Researcher: The target is bacterial molybdopterin-guanine dinucleotide biosynthesis protein A: MFLIDVVGVRHVQGHQLELKFADGLCAEVDMDKVIKRYSGVFLPLKDDAYFAQVRVDPELGTITWPNGADVCPDVLYSFASGRPIVVNGERVLN

The starting nanobody, numbered sequentially along its chain, is: QGQLVESGGGLVQPGGSLRLSCADAGDGFSLHKLAWYRQAPGKERELVARISKDGSTNYADFVKGRFTISRDNAKSTLYLQMNSLKPEDTAMYYCARFVEISGYDVNIYWGQGTRVTVSA

Modeller: All structures, and whether a mutation helps, harms or preserves binding, are computed rather than measured.

Researcher: Round one makes K33F and G103A in the nanobody. K33, in CDR1, forms a salt bridge with target D5, hydrogen-bonds to the P58 backbone and touches E59. G103, in CDR3, shares a backbone hydrogen bond with target V56. Is binding up, down or flat?

Modeller: Predicted binding is far down, with no reliable pose. Phenylalanine cannot make lysine's polar contacts, a plausible cause, though alanine may contribute.

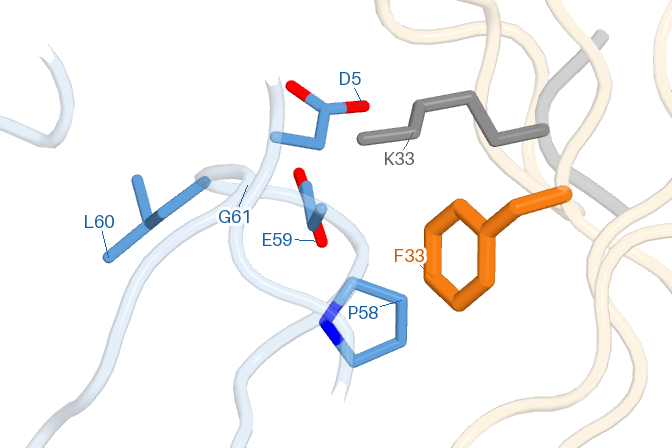
K33F near target D5, P58 and E59, with the old side chain gray, the new orange and target residues blue. The close-ups each come from a single predicted structure, whose polar contacts are dashed; the description keeps to bonds found in a majority of the models.

Researcher: Next come K53F and F98W. CDR2's K53 grazes target E59, while CDR3's F98 rests against target D5 and V7. Is binding preserved?

Modeller: No, it is predicted to fall sharply, and the nanobody's placement becomes uncertain. Tryptophan may be too bulky here, but the two effects cannot be separated.

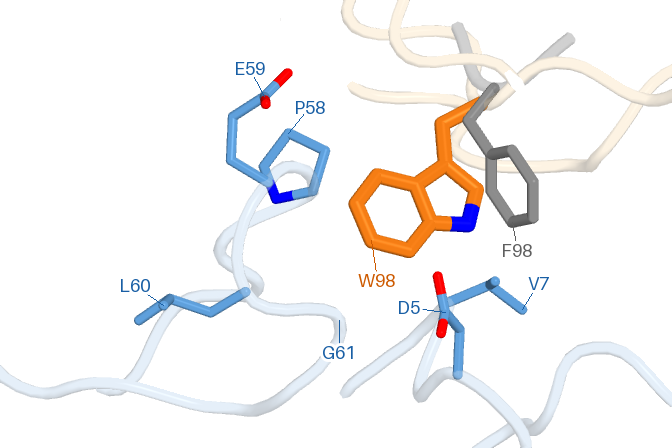
F98W overlaid on the earlier pose, near target D5 and V7.

Researcher: F98H changes the same ring, and I108W replaces a CDR3 residue touching target V7 and A22. Do they compromise binding?

Modeller: Yes, severely in the prediction, with no dependable complex. A more polar ring and a larger neighbour could each disturb packing around target V7.

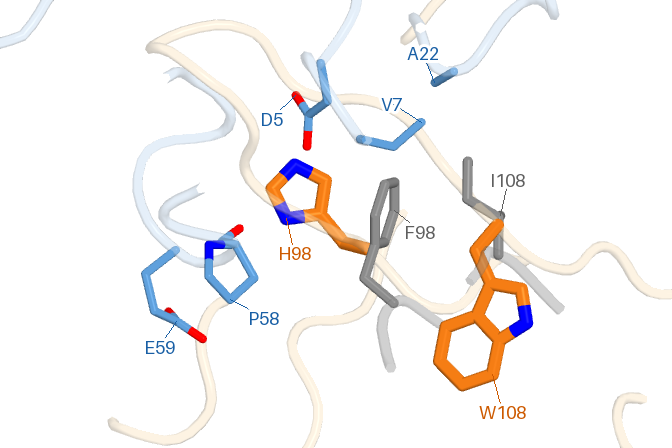
I108W and F98H overlaid on the earlier pose, near target D5, V7 and A22.

Researcher: CDR3's E100 lies against target P58. True or false: E100D strengthens binding.

Modeller: False; predicted binding gets much weaker, and no clear pose emerges. The charge is unchanged, but holding it closer to the backbone may leave less nonpolar surface for target P58.

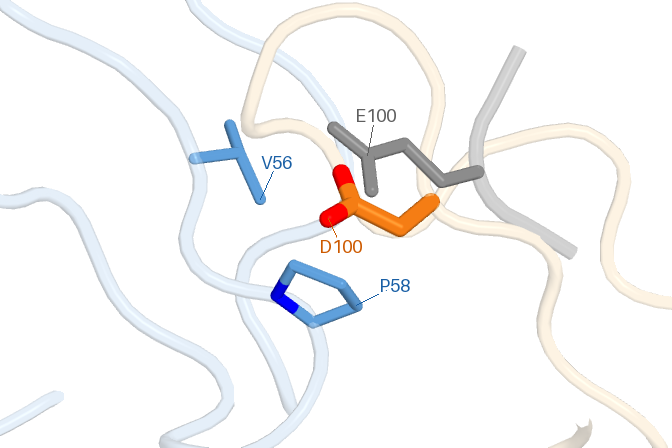
E100D overlaid on the earlier pose, near target V56 and P58.

Researcher: F98I alone removes the ring contacting target D5 and V7. Does this variant bind more tightly than the running best?

Modeller: No, it is expected to bind far less tightly, and cannot be placed reliably. A branched side chain probably cannot reproduce phenylalanine's flat packing surface. The starting design remains the running best.

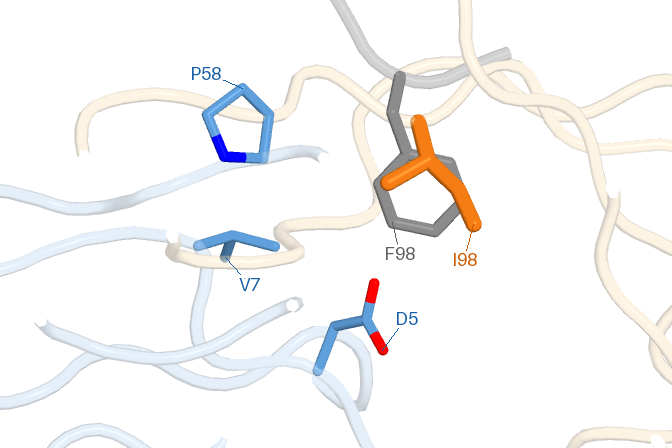
F98I overlaid on the earlier pose, near target D5, V7 and P58.

Researcher: G103P replaces the glycine whose backbone bonds to target V56. Is affinity enhanced?

Modeller: Yes, predicted affinity is enhanced, making this the running best. Proline keeps that bond and meets target R55, while nanobody D105 gains a salt bridge with target K20. The ring may also hold CDR3 in a suitable shape.

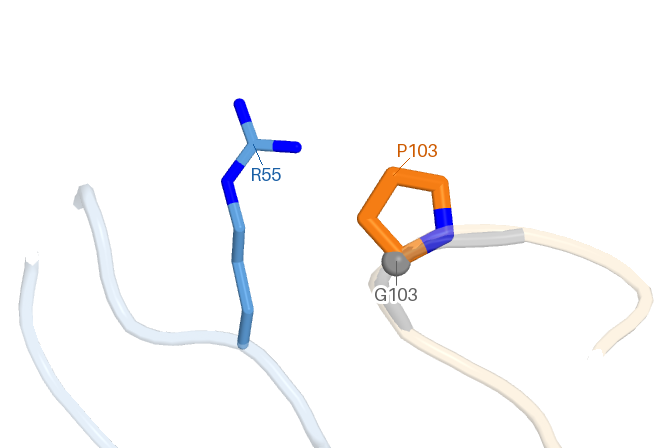
G103P beside target R55.

Researcher: P103I replaces that proline, which contacts target R55 and V56. Up, down or flat?

Modeller: Down, by prediction. The backbone bond survives, but the packing against target R55 and the salt bridge to target K20 disappear. Proline's shape seems to matter more than hydrophobicity alone.

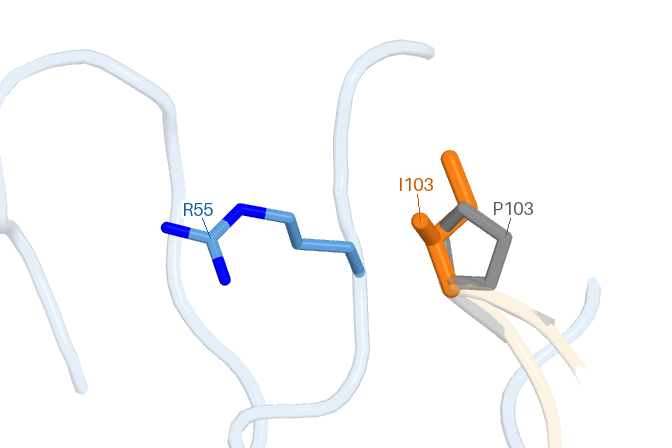
P103I beside target R55.

Researcher: K33R alters the lysine bonded to target D5 and P58, and P103G removes the ring against target R55. Is binding preserved?

Modeller: No, modelled binding is greatly reduced, with no trustworthy pose. Glycine undoes the earlier gain, and arginine may fit poorly despite its charge, though its share is unknown.

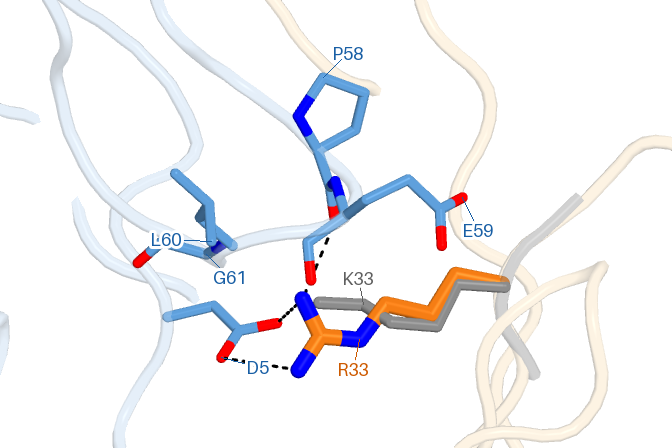
K33R near target D5, P58 and E59.

Researcher: P103L and I108F change the contact with target R55 and the one with target V7 and A22. Do they compromise binding?

Modeller: Yes, the predicted loss is large, and the complex is unresolved. A looser loop, crowding by phenylalanine or both could explain it.

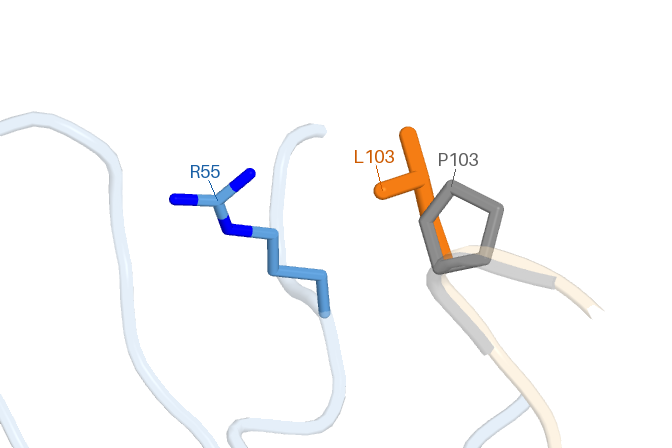
P103L beside target R55.

Researcher: CDR3's V106 pairs backbones with target V7 and nestles against V7 and P58. True or false: V106T strengthens binding.

Modeller: False; computed binding is far weaker. Threonine retains both interactions with target V7 but loses P58. It is about valine's size, so its hydroxyl probably suits this nonpolar spot badly.

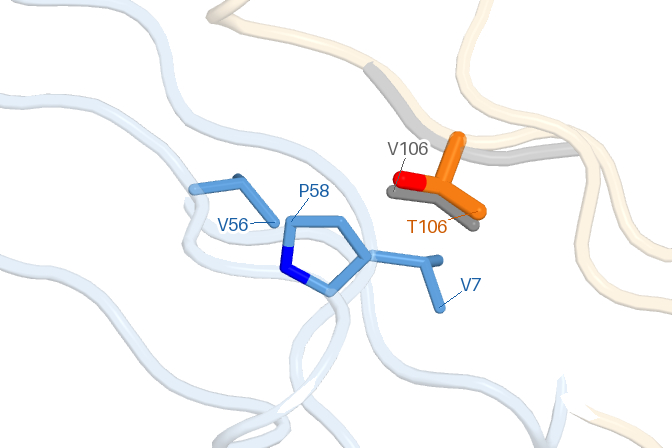
V106T near target V7, V56 and P58.

Researcher: F98L replaces the ring on target D5 and V7, and P103G the one on target R55. Does this variant bind more tightly?

Modeller: No, far less tightly in the prediction, with no convincing placement. Leucine may lack the flat face needed here, but losing proline confounds the comparison.

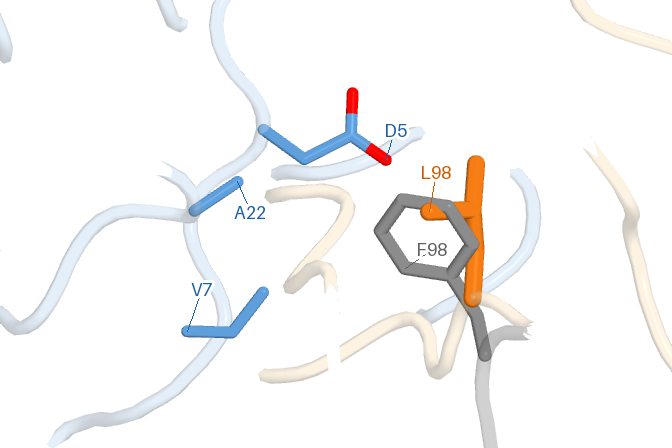
F98L overlaid on the earlier pose, near target D5, V7 and A22.

Researcher: CDR3's Y104 pairs backbones with target V9 and leans on V9 and R55. Does Y104L enhance affinity?

Modeller: No, predicted affinity is comparable, so tyrosine stays. Leucine keeps the backbone bond, although the packing and nanobody D105's salt bridge are lost. Those contacts appear dispensable.

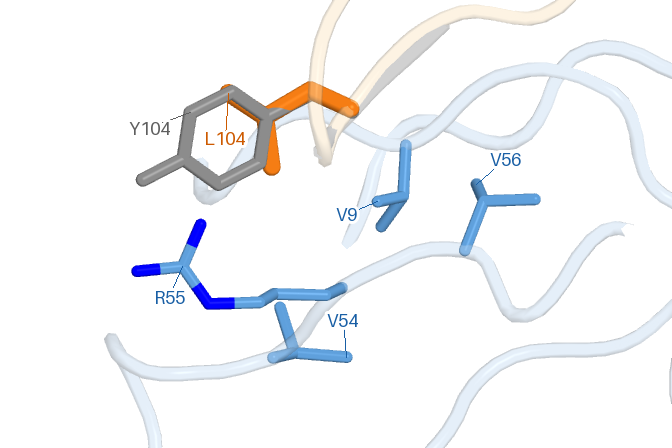
Y104L near target V9 and R55.

Researcher: V106I enlarges the valine lying against target V7 and P58. Up, down or flat?

Modeller: Flat, as modelled, so valine stays. Isoleucine keeps the existing contacts and reaches target V56 too. There seems to be room for another nonpolar carbon, but little reward.

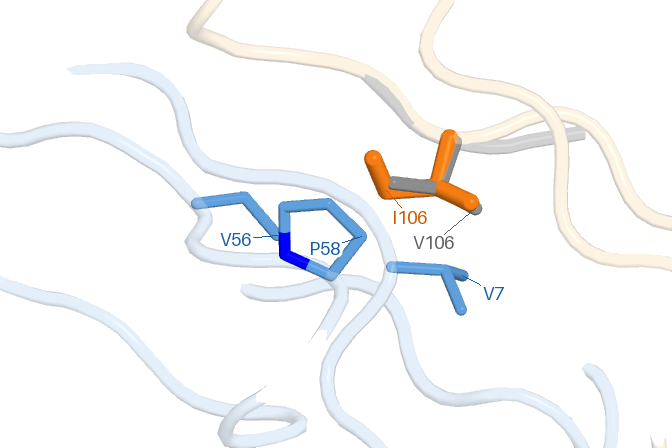
V106I near target V7, V56 and P58.

Researcher: Y104F alters the ring on target V9 and R55, and D105L replaces the CDR3 aspartate paired with target K20. Is binding preserved?

Modeller: Yes, predicted binding is essentially preserved, and neither mutation is kept. Phenylalanine holds on to target V9 but loses R55, while leucine only brushes target V7 and G8. Again the salt bridge looks optional.

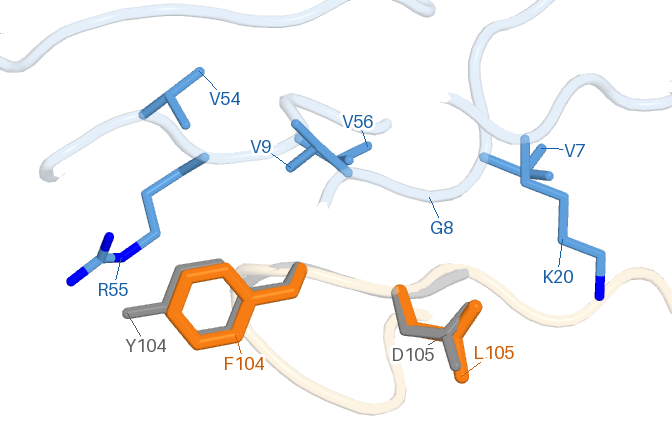
Y104F and D105L near target V9, K20 and R55.

Researcher: L31K in CDR1 and D54S in CDR2 change residues with no consistent target contact. Do they compromise binding?

Modeller: No, computed binding matches the running best, which stays unchanged. Neither new residue engages the target steadily, which probably explains the tie.

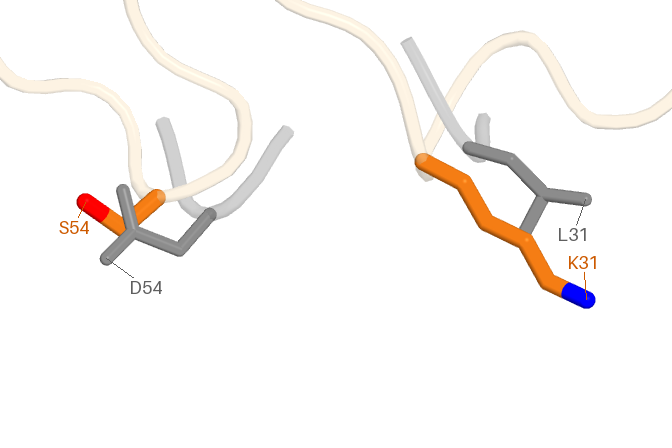
D54S and L31K, with no target residue close enough to draw.

Researcher: CDR2's S52 grazes target E59, and CDR3's E100 rests on target P58. True or false: S52T with E100P strengthens binding.

Modeller: True, predicted binding improves, and both join the running best. Their contacts stay much the same and nanobody D105 loses its salt bridge, so contacts don't explain the gain. Proline might stiffen the loop while offering target P58 a nonpolar surface, but neither mutation is isolated.

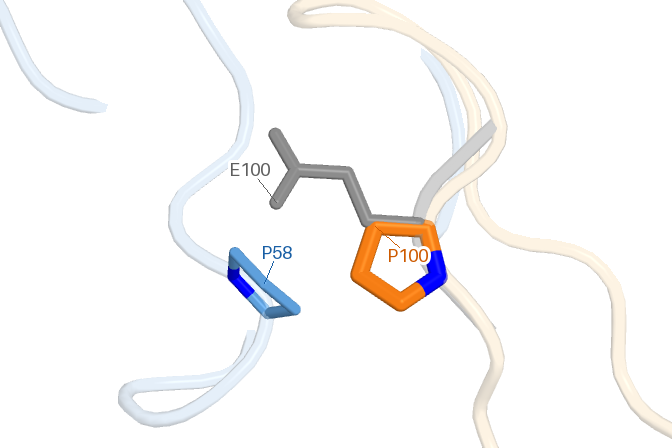
E100P beside target P58.

Researcher: V106E and I108E replace two side chains on target V7, which also touch P58 and A22 respectively. Does this variant bind more tightly?

Modeller: No, it is predicted to bind far less tightly, with no credible pose. Burying negative charge against this nonpolar patch is probably costly.

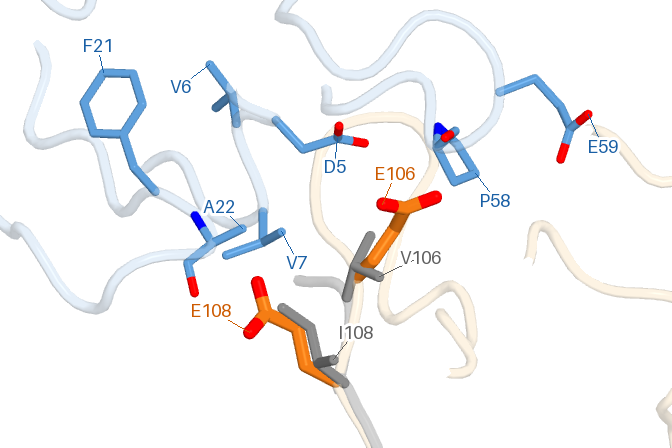
V106E and I108E overlaid on the earlier pose, near target V7, A22 and P58.

Researcher: D54S returns with D105F. Nanobody D54 has no consistent contact, and D105 now only skims target V7 and G8. Is affinity enhanced?

Modeller: Yes, modelled affinity is enhanced, and both are carried forward. Phenylalanine lies against target K20, serine grazes target E59, and nanobody T52 gains a hydrogen bond to E59. The ring may suit lysine's hydrocarbon stem, while removing D54 may ease repulsion from E59. D54S appeared earlier in a neutral pair, but on a different background, so the credit stays uncertain.

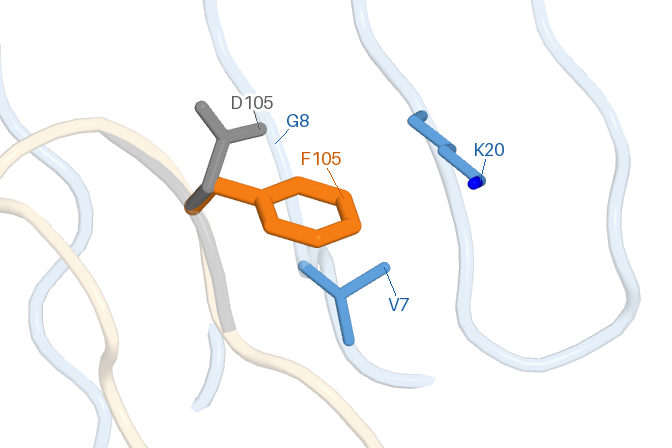
D105F near target V7, G8 and K20.

Researcher: P100T replaces the proline against target P58, and Y104F the tyrosine on target V9. Up, down or flat?

Modeller: Down in the prediction. Threonine hardly reaches target P58, and nanobody V106 loses its contact there too. Phenylalanine keeps target V9 and adds R55. Since Y104F was tolerated in another pair, losing proline is the likelier cause.

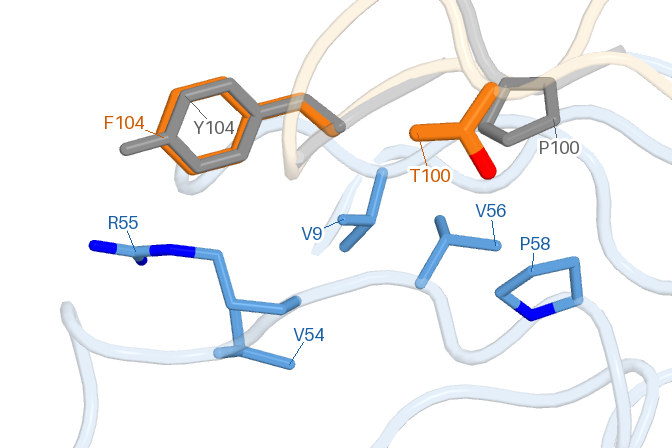
Y104F and P100T near target V9, R55 and P58.

Researcher: Which design is best overall?

Modeller: The one carrying S52T, D54S, E100P, G103P and D105F, which has a confidently modelled interface and is predicted to bind far better than the start: QGQLVESGGGLVQPGGSLRLSCADAGDGFSLHKLAWYRQAPGKERELVARITKSGSTNYADFVKGRFTISRDNAKSTLYLQMNSLKPEDTAMYYCARFVPISPYFVNIYWGQGTRVTVSA

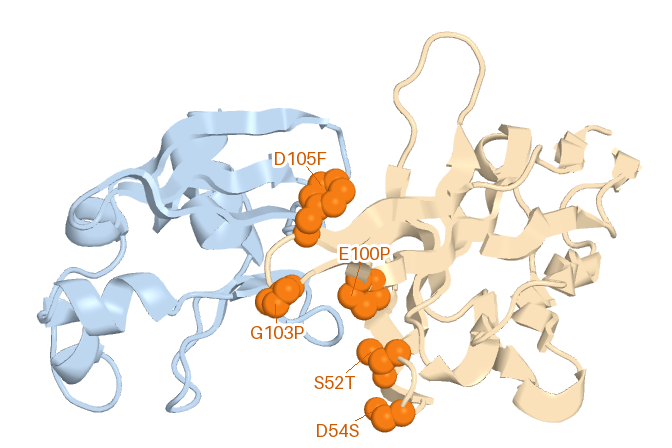
The final complex, with the target pale blue, the nanobody pale orange and the mutated side chains as orange spheres.

Researcher: What does this target want from a binder?

Modeller: The predictions favor a CDR3 whose backbone at 103, 104 and 106 bonds to target V56, V9 and V7 respectively, with prolines at 100 and 103 against target P58 and R55. Around target V7, P58 and A22 they favor nonpolar side chains: phenylalanine at 98, valine or isoleucine at 106, and isoleucine at 108. Position 104 tolerates other hydrophobic residues, and phenylalanine at 105 can rest on target K20 without a salt bridge.

On the polar side, the favored design keeps nanobody K33 and R50 paired with target D5, and T52 and K53 against target E59, though R50 is never varied. The predictions argue against isoleucine at 98 or 103, aspartate at 100 and polar residues at 106. Replacing K33, or putting bulk or charge at 108, also looks risky, although that evidence comes only from paired mutations.